# A nanobody interface with SecB, edit by edit

Target, the preprotein translocase subunit SecB from Thermoanaerobacteraceae: MEDNYKEMIKNIELVNIYLSKLNCIRTSDHKKLLQGINVNFNHNFELGELRGDNFDCKASFNVKGVKEDIEILEINAEFIATYHLENASNIDKELIDKFVKINLPLNVWPYGRELISSMTVRMGLPPLILSTYKIV

Starting binder, a 118-residue nanobody: QVQLQESGGGLVQAGGSLRLSCAASAANFEDYAAGWYRQAPGKERAAAAAAYSDGTIYAADSVKGRFTISRDNAKNTVYLQMNSLKPEDTAVYYCAAAEGSDNWFFYWGQGTQVTVSS

The two are predicted to dock like this:
């Protein structure tokens, strides 16, 4: 497992990252936005399509702002990261699942972090800045 | 419980300059993002410039090259240098600061009026 994983990683190349979905909603009730908001942040990283020597990964980032138990702000974003790996469709799924869990976040987190902060500013609010991704 | 106090607003002729200051009453202000927002008559409040805690700077297209945001974390202060002012810059300018992601709290100052006469 470990030697096979290390060898796979040496041969994986990130080819592209692009934003595939974006939805931003905020309340028109400005009174609910005058001070701090409780924020629920969620993310999901999963394997997408395998296409010969390429495979896609999906990286979803969700921010929900809640005031008095009412949702008043939401940002949903999905990025697609495309990786090149010779014969990707033949690779042991366990190895690719590990890659999605361990390595994918390192590549995509900065994209989600930047998008969320820039969108909150464009939505007329102070920037929401996610913490850096921590490996523990 | 962060309090923000703006100063430096006032009346200025077109082409002139003003420097706004925002003093924050917060421990660890260096962990906050901070910025300047403005609300012109009849318009929504919108971001003018923001300084992120990691040193990243945002400026709206309408003020790029004319407005410069800076921060002094030792003094818990954010500045907005406004040059080449235009009548359309007339607005109430608000300081804002934001903390943390889990309980994203942000605070607004009371606002300071900037009026640019032709």
């Amino acid at each position: 497992m470990e030697d096979n994983y290390k060898e796979m990683i040496k041969n994986i190349e990130l080819v592209n990252i692009y934003l595939s979905k974006l939805n931003c909603i905020r309340t028109s009730d400005h009174k609910k936005l005058l001070q701090g908001i409780n924020v629920n942040f969620n993310h999901n990283f999963e394997l997408g399509e395998l296409r010969g020597d390429n495979f896609d990964c999906k990286a979803s980032f969700n921010v929900k702002g809640v005031k008095e138990d009412i949702e008043i702000l939401e940002i949903n974003a999905e990025f697609i990261a495309t990786y090149h790996l010779e014969n990707a469709s033949n690779i042991d799924k366990e190895l690719i699942d590990k890659f999605v869990k361990i390595n994918l976040p390192l590549n995509v987190w900065p994209y989600g972090r930047e998008l969320i902060s820039s969108m909150t500013v464009r939505m007329g609010l102070p920037p929401l800045i996610l913490s850096t991704y921590k490996i523990v | 419980q962060v309090q923000l106090q703006e100063s430096g607003g006032g009346l200025v002729q077109a082409g002139g300059s003003l420097r706004l200051s925002c003093a924050a009453s917060a421990a660890n202000f260096e962990d906050y993002a901070a910025g300047w927002y403005r609300q012109a008559p009849g318009k929504e409040r919108a971001a003018a410039a923001a300084a992120y805690s990691d040193g990243t700077i945002y400026a709206a297209d309408s003020v790029k090259g004319r407005f410069t945001i800076s921060r002094d974390n030792a003094k818990n202060t954010v500045y907005l240098q406004m040059n080449s002012l235009k009548p359309e810059d007339t607005a109430v300018y608000y300081c804002a600061a934001a903390e943390g992601s889990d309980n994203w709290f942000f605070y607004w100052g009371q606002g300071t009026q900037v009026t640019v006469s032709s």

The site on SecB combined a strand carrying Ile37, Val39 and Phe41, a largely nonpolar loop from Gly124 to Leu130, and helical residues including His30, Arg113, Thr120 and Val121. The nanobody met it with all three CDRs and part of its framework. Numbering runs sequentially along each chain and follows no antibody scheme.

The structures and effects presented here come from a structural model: they are plausible predictions, untested by experiment. A script chose the edits, and each trial was compared with the working design, the best one up to that point.

## CDR2 and the target's loop

Trial 1, Y52W/A98R, was predicted to weaken binding. The binder's Tyr52, in CDR2, had rested against the target's Pro127 and Ile129, and its Ala98, in CDR3, against Pro126. The variant could not be placed reliably on SecB. Both edits added bulk beside the loop, and arginine brought a charge too, so crowding was plausible, though neither edit could be blamed alone.

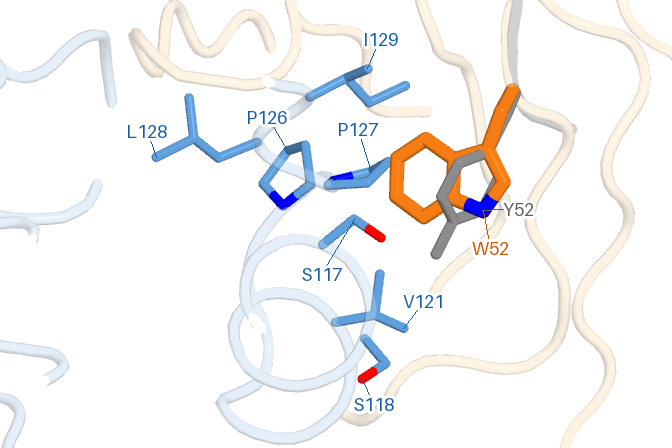
Y52W, laid onto the earlier design's pose near the target's Val121, Pro127 and Ile129, with the old side chain gray, the new one orange and target residues blue. The close-ups each come from a single predicted structure, whose polar contacts are dashed; some don't hold up in repeat predictions, and the text doesn't count them.

With Y52E/Y58V in trial 2, predicted affinity fell. These CDR2 tyrosines had covered the target's Pro127, Ile129 and Val121. No dependable pose emerged, but charged glutamate and short valine may have been poor substitutes for rings lying on nonpolar surface.

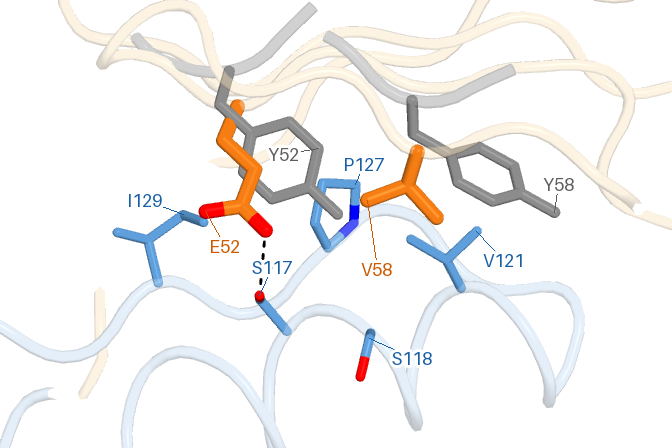
Y52E/Y58V with the target's Ser117, Ser118, Val121, Pro127 and Ile129.

## Around the edges of the strand and loop

D102F, in trial 3, was predicted to be deleterious. The binder's Asp102, in CDR3, had only grazed the target's Val39. A phenyl ring might seem a natural partner for valine, yet the binding mode became uncertain, and the contacts offered no explanation.

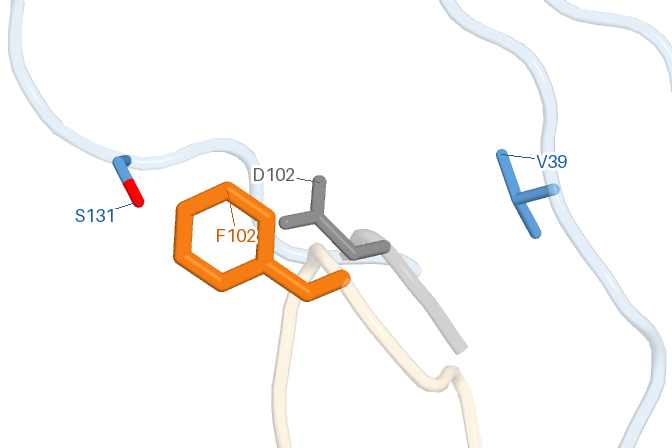
D102F beside the target's Val39 and Ser131.

Trial 4 combined S101T/D102H, and predicted affinity dropped. The binder's Ser101 had touched the target's Leu130, while Asp102 skimmed Val39. Threonine added a branch and histidine replaced an acid with a ring, but without a trustworthy pose their effects could not be separated.

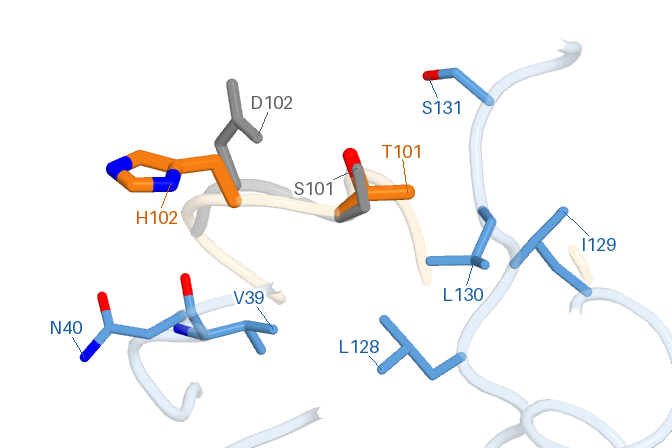
S101T/D102H near the target's Val39, Asn40 and Leu128 through Ser131.

S53N/G100M followed in trial 5 and was predicted to weaken binding. The binder's Ser53 and Gly100 had made only glancing contact with the target's Ile129 and Leu128, respectively. The new complex was poorly defined. Glycine permits backbone angles that methionine disfavors, so a disturbed CDR3 was one possibility.

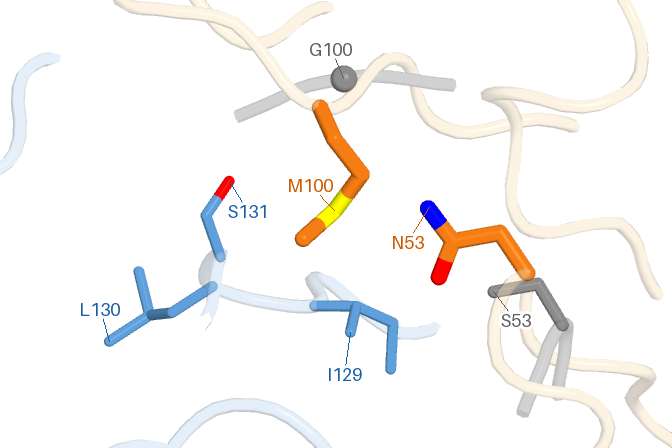
S53N/G100M with the target's Ile129, Leu130 and Ser131.

In trial 6, D102I/W104Y was predicted to be deleterious. Unlike the peripheral Asp102, the binder's Trp104 had been surrounded by the target's Val39, Leu73, Thr120, Leu125, Pro127 and Leu128, with a main-chain hydrogen bond to Ile37. The model found no convincing arrangement for the variant. Tyrosine may have underfilled this pocket, although Ile102 could also have contributed.

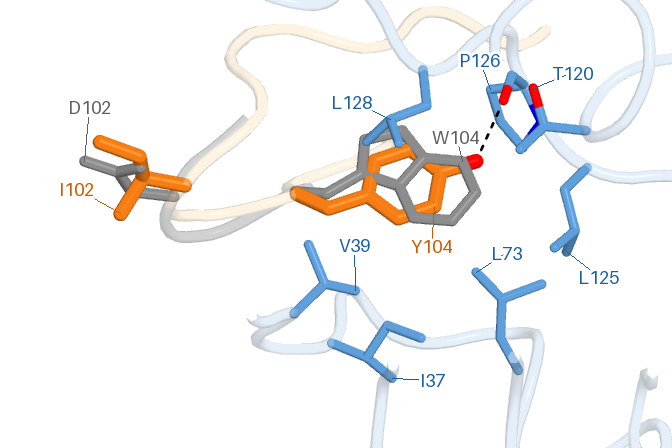
D102I/W104Y among the target's Ile37, Val39, Leu73, Thr120, Leu125 and Leu128.

Predicted affinity fell with N103S in trial 7. The binder's Asn103 had brushed the target's Ile37 and Asn38, and shortening it to serine left the pose in doubt. Such light contacts did not account for the result.

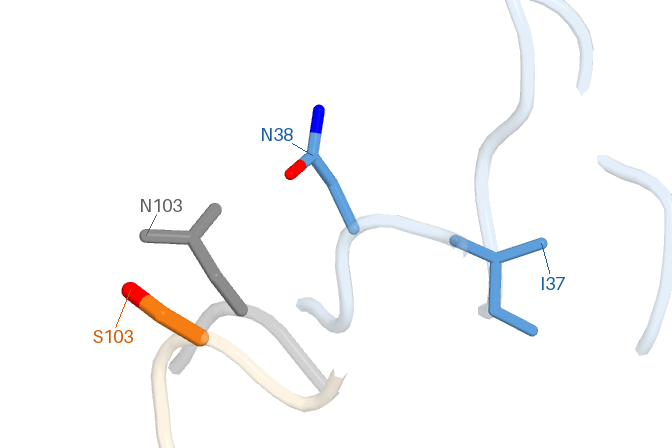
N103S next to the target's Ile37 and Asn38.

Trial 8, A98S/S101F, was predicted to strengthen binding and became the working design. The binder's Ser98 kept alanine's contact with the target's Pro126 and added a hydrogen bond to the Pro127 backbone. Where Ser101 had reached only Leu130, Phe101 spanned the target's Val39, Phe41, Leu128, Ile129 and Leu130.

A large nonpolar ring probably suited this patch between strand and loop, although the two edits shared the credit. Elsewhere, the binder's Ala33 gained contact with the target's Ile129, and its Ala47 and Ala50 with Val121, while its Trp108 stopped packing against Leu34.

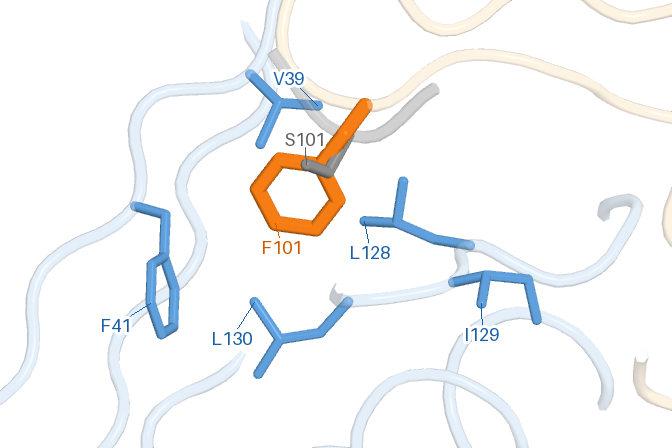
S101F with the target's Val39, Phe41, Leu128, Ile129 and Leu130.

## The pocket and the neighboring helix

Trial 9 made W104Y alone, and predicted affinity fell sharply. In the working design, the binder's Trp104 lay against the target's Ile37, Val39, Thr120, Leu125, Pro127 and Leu128. With tyrosine, no reliable pose was found. The smaller ring and polar hydroxyl presumably suited this mostly hydrophobic hollow less well than indole.

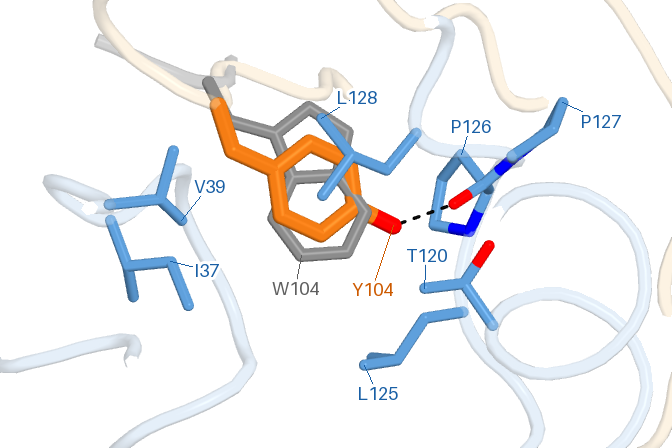
W104Y amid the target's Ile37, Val39, Thr120 and Leu125 through Leu128.

Y58D, in trial 10, was predicted to weaken binding. The binder's Tyr58 had leaned on the target's Val121 and Arg122, whereas Asp58 held no lasting contact. The salt bridge from the binder's Asp54 to the target's Arg113 also disappeared. Despite the nearby arginine, the ring's reach and surface seemed more useful than a negative charge.

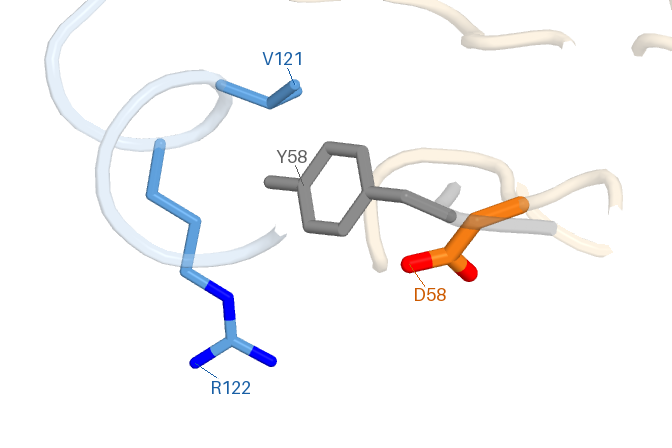
Y58D beside the target's Val121 and Arg122.

Trial 11 joined the two as Y58D/W104Y, which was predicted to be strongly deleterious. The binder gave up both the ring on the target's Val121 and Arg122 and the indole in the pocket, and its placement became unreliable. Neither edit appeared to compensate for the other.

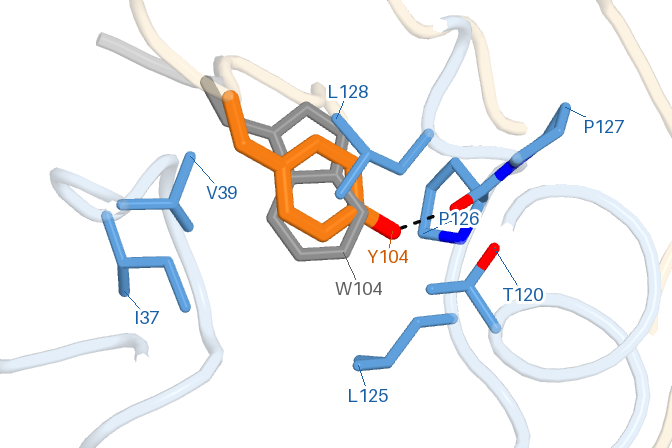
W104Y, from the paired edit, with the target's Ile37, Val39, Thr120 and Leu125 through Leu128.

With Y52H/F105V in trial 12, predicted affinity rose, and both edits were carried forward. The binder's Tyr52 had by then been touching the target's Ser117, Ser118, Val121, Pro127 and Ile129. His52 kept the Ile129 contact and formed a hydrogen bond with Ser117. The binder's Val105, like phenylalanine before it, hardly met the target's Gln35 and Gly36. A compact polar ring may have suited the mixed surface facing position 52, but neither edit was tested alone.

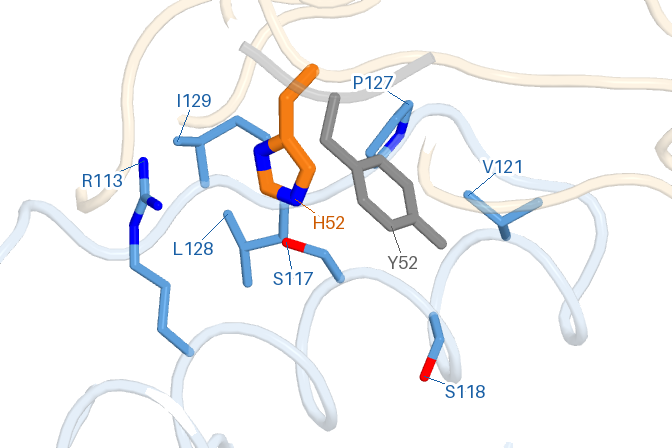
Y52H near the target's Ser117, Ser118, Val121, Pro127 and Ile129.

## CDR1 and CDR3 around the loop

A96Q/G100P, in trial 13, was predicted to weaken binding greatly. The binder's Ala96 and Gly100 had sat at the fringe of the target's Pro126 and Leu128, respectively. The variant lacked a credible pose. Glutamine may have crowded the base of CDR3, or proline may have restricted a backbone that needed glycine's freedom.

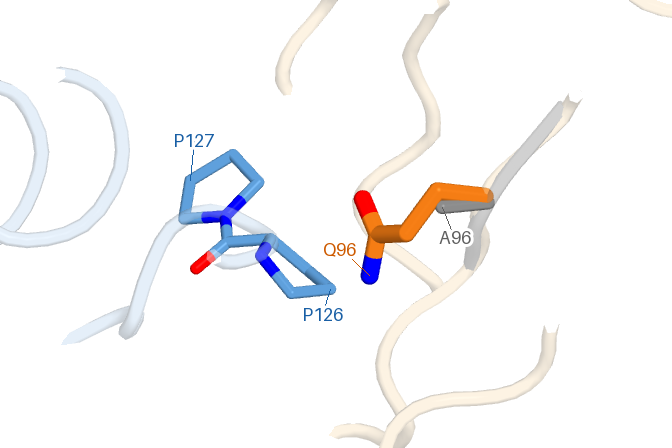
A96Q, laid onto the earlier design's pose, with the target's Pro126 and Pro127.

Trial 14, A34V, was predicted to be beneficial and joined the working design. Neither alanine nor valine at this CDR1 position touched SecB consistently, although the binder's Glu44 regained a hydrogen bond to the target's His30 seen in the starting design. Valine might have improved packing within the nanobody, but the contacts left the cause open.

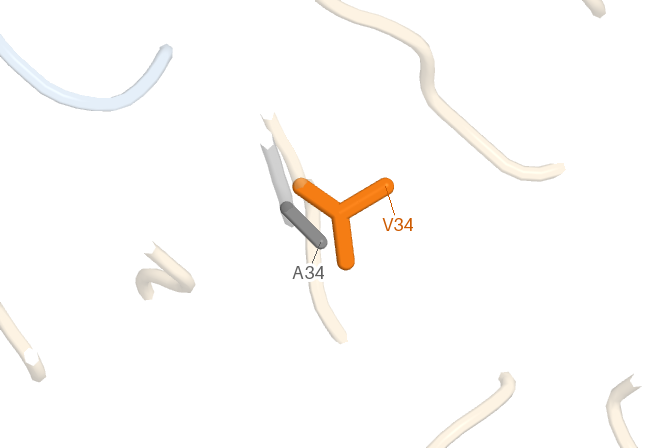
A34V, with no target residue close enough to be drawn.

Trial 15 applied W104Y to this updated design, and predicted affinity fell steeply. The binder's Tyr104 kept the main-chain bond to the target's Ile37, touched Pro127 and hydrogen-bonded to the Pro126 backbone, but lost tryptophan's contacts with Thr120 and Leu125. The binder's Phe106 lost its backbone bond to Gln35 and its contact with Leu125, and its Trp108 lost a bond to the Leu34 backbone. One new hydrogen bond apparently could not repay a less filled pocket and loosened neighbors.

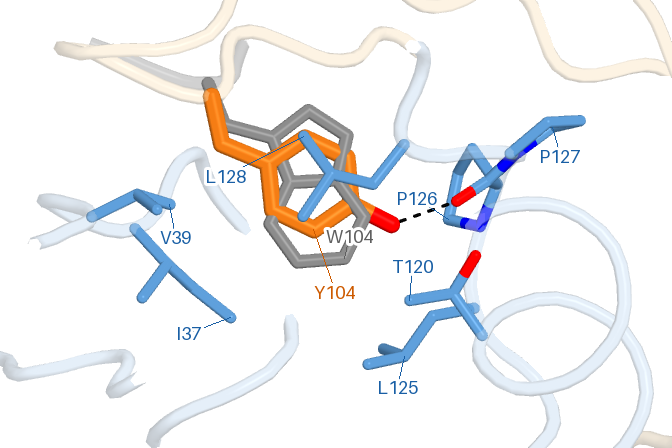
W104Y surrounded by the target's Ile37, Val39, Thr120 and Leu125 through Leu128.

## What the SecB site asks of a binder

The best design carried A34V/Y52H/A98S/S101F/F105V and was predicted to bind far more strongly than the start, with a confidently modelled interface.

Its sequence: QVQLQESGGGLVQAGGSLRLSCAASAANFEDYAVGWYRQAPGKERAAAAAAHSDGTIYAADSVKGRFTISRDNAKNTVYLQMNSLKPEDTAVYYCAASEGFDNWVFYWGQGTQVTVSS

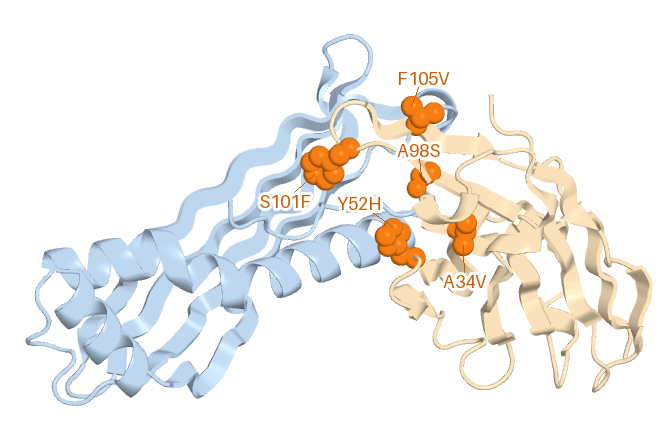
The whole final complex, with the target pale blue, the binder pale orange and side chains that differ from the start as orange spheres.

The predictions favored a CDR3 that filled the nonpolar space between the target's strand and loop: tryptophan at binder position 104, with Phe101 reaching Phe41 and Leu130, and Phe106 covering Leu33, Ile37 and Leu125. Main-chain hydrogen bonds tied the binder's Asp102, Trp104 and Phe106 to the target's Val39, Ile37 and Gln35, respectively.

Around that core, the favored design kept Tyr58 on the target's Val121, Tyr37 on Gly124 and Leu125, and salt bridges from Asp54 to Arg113 and Glu44 to Arg26. It had valine at 34, histidine at 52 and a small residue at 98. His52 and Ser98 retained their packing, but their new hydrogen bonds did not persist, so those deserved less weight.

The model argued most clearly against tyrosine at 104, and also against aspartate at 58, phenylalanine at 102 and serine at 103. Paired edits suggested caution with bulk at 96 and 98, tryptophan or glutamate at 52, and replacing Gly100. Even positions that scarcely touched SecB were not, in these predictions, free to change.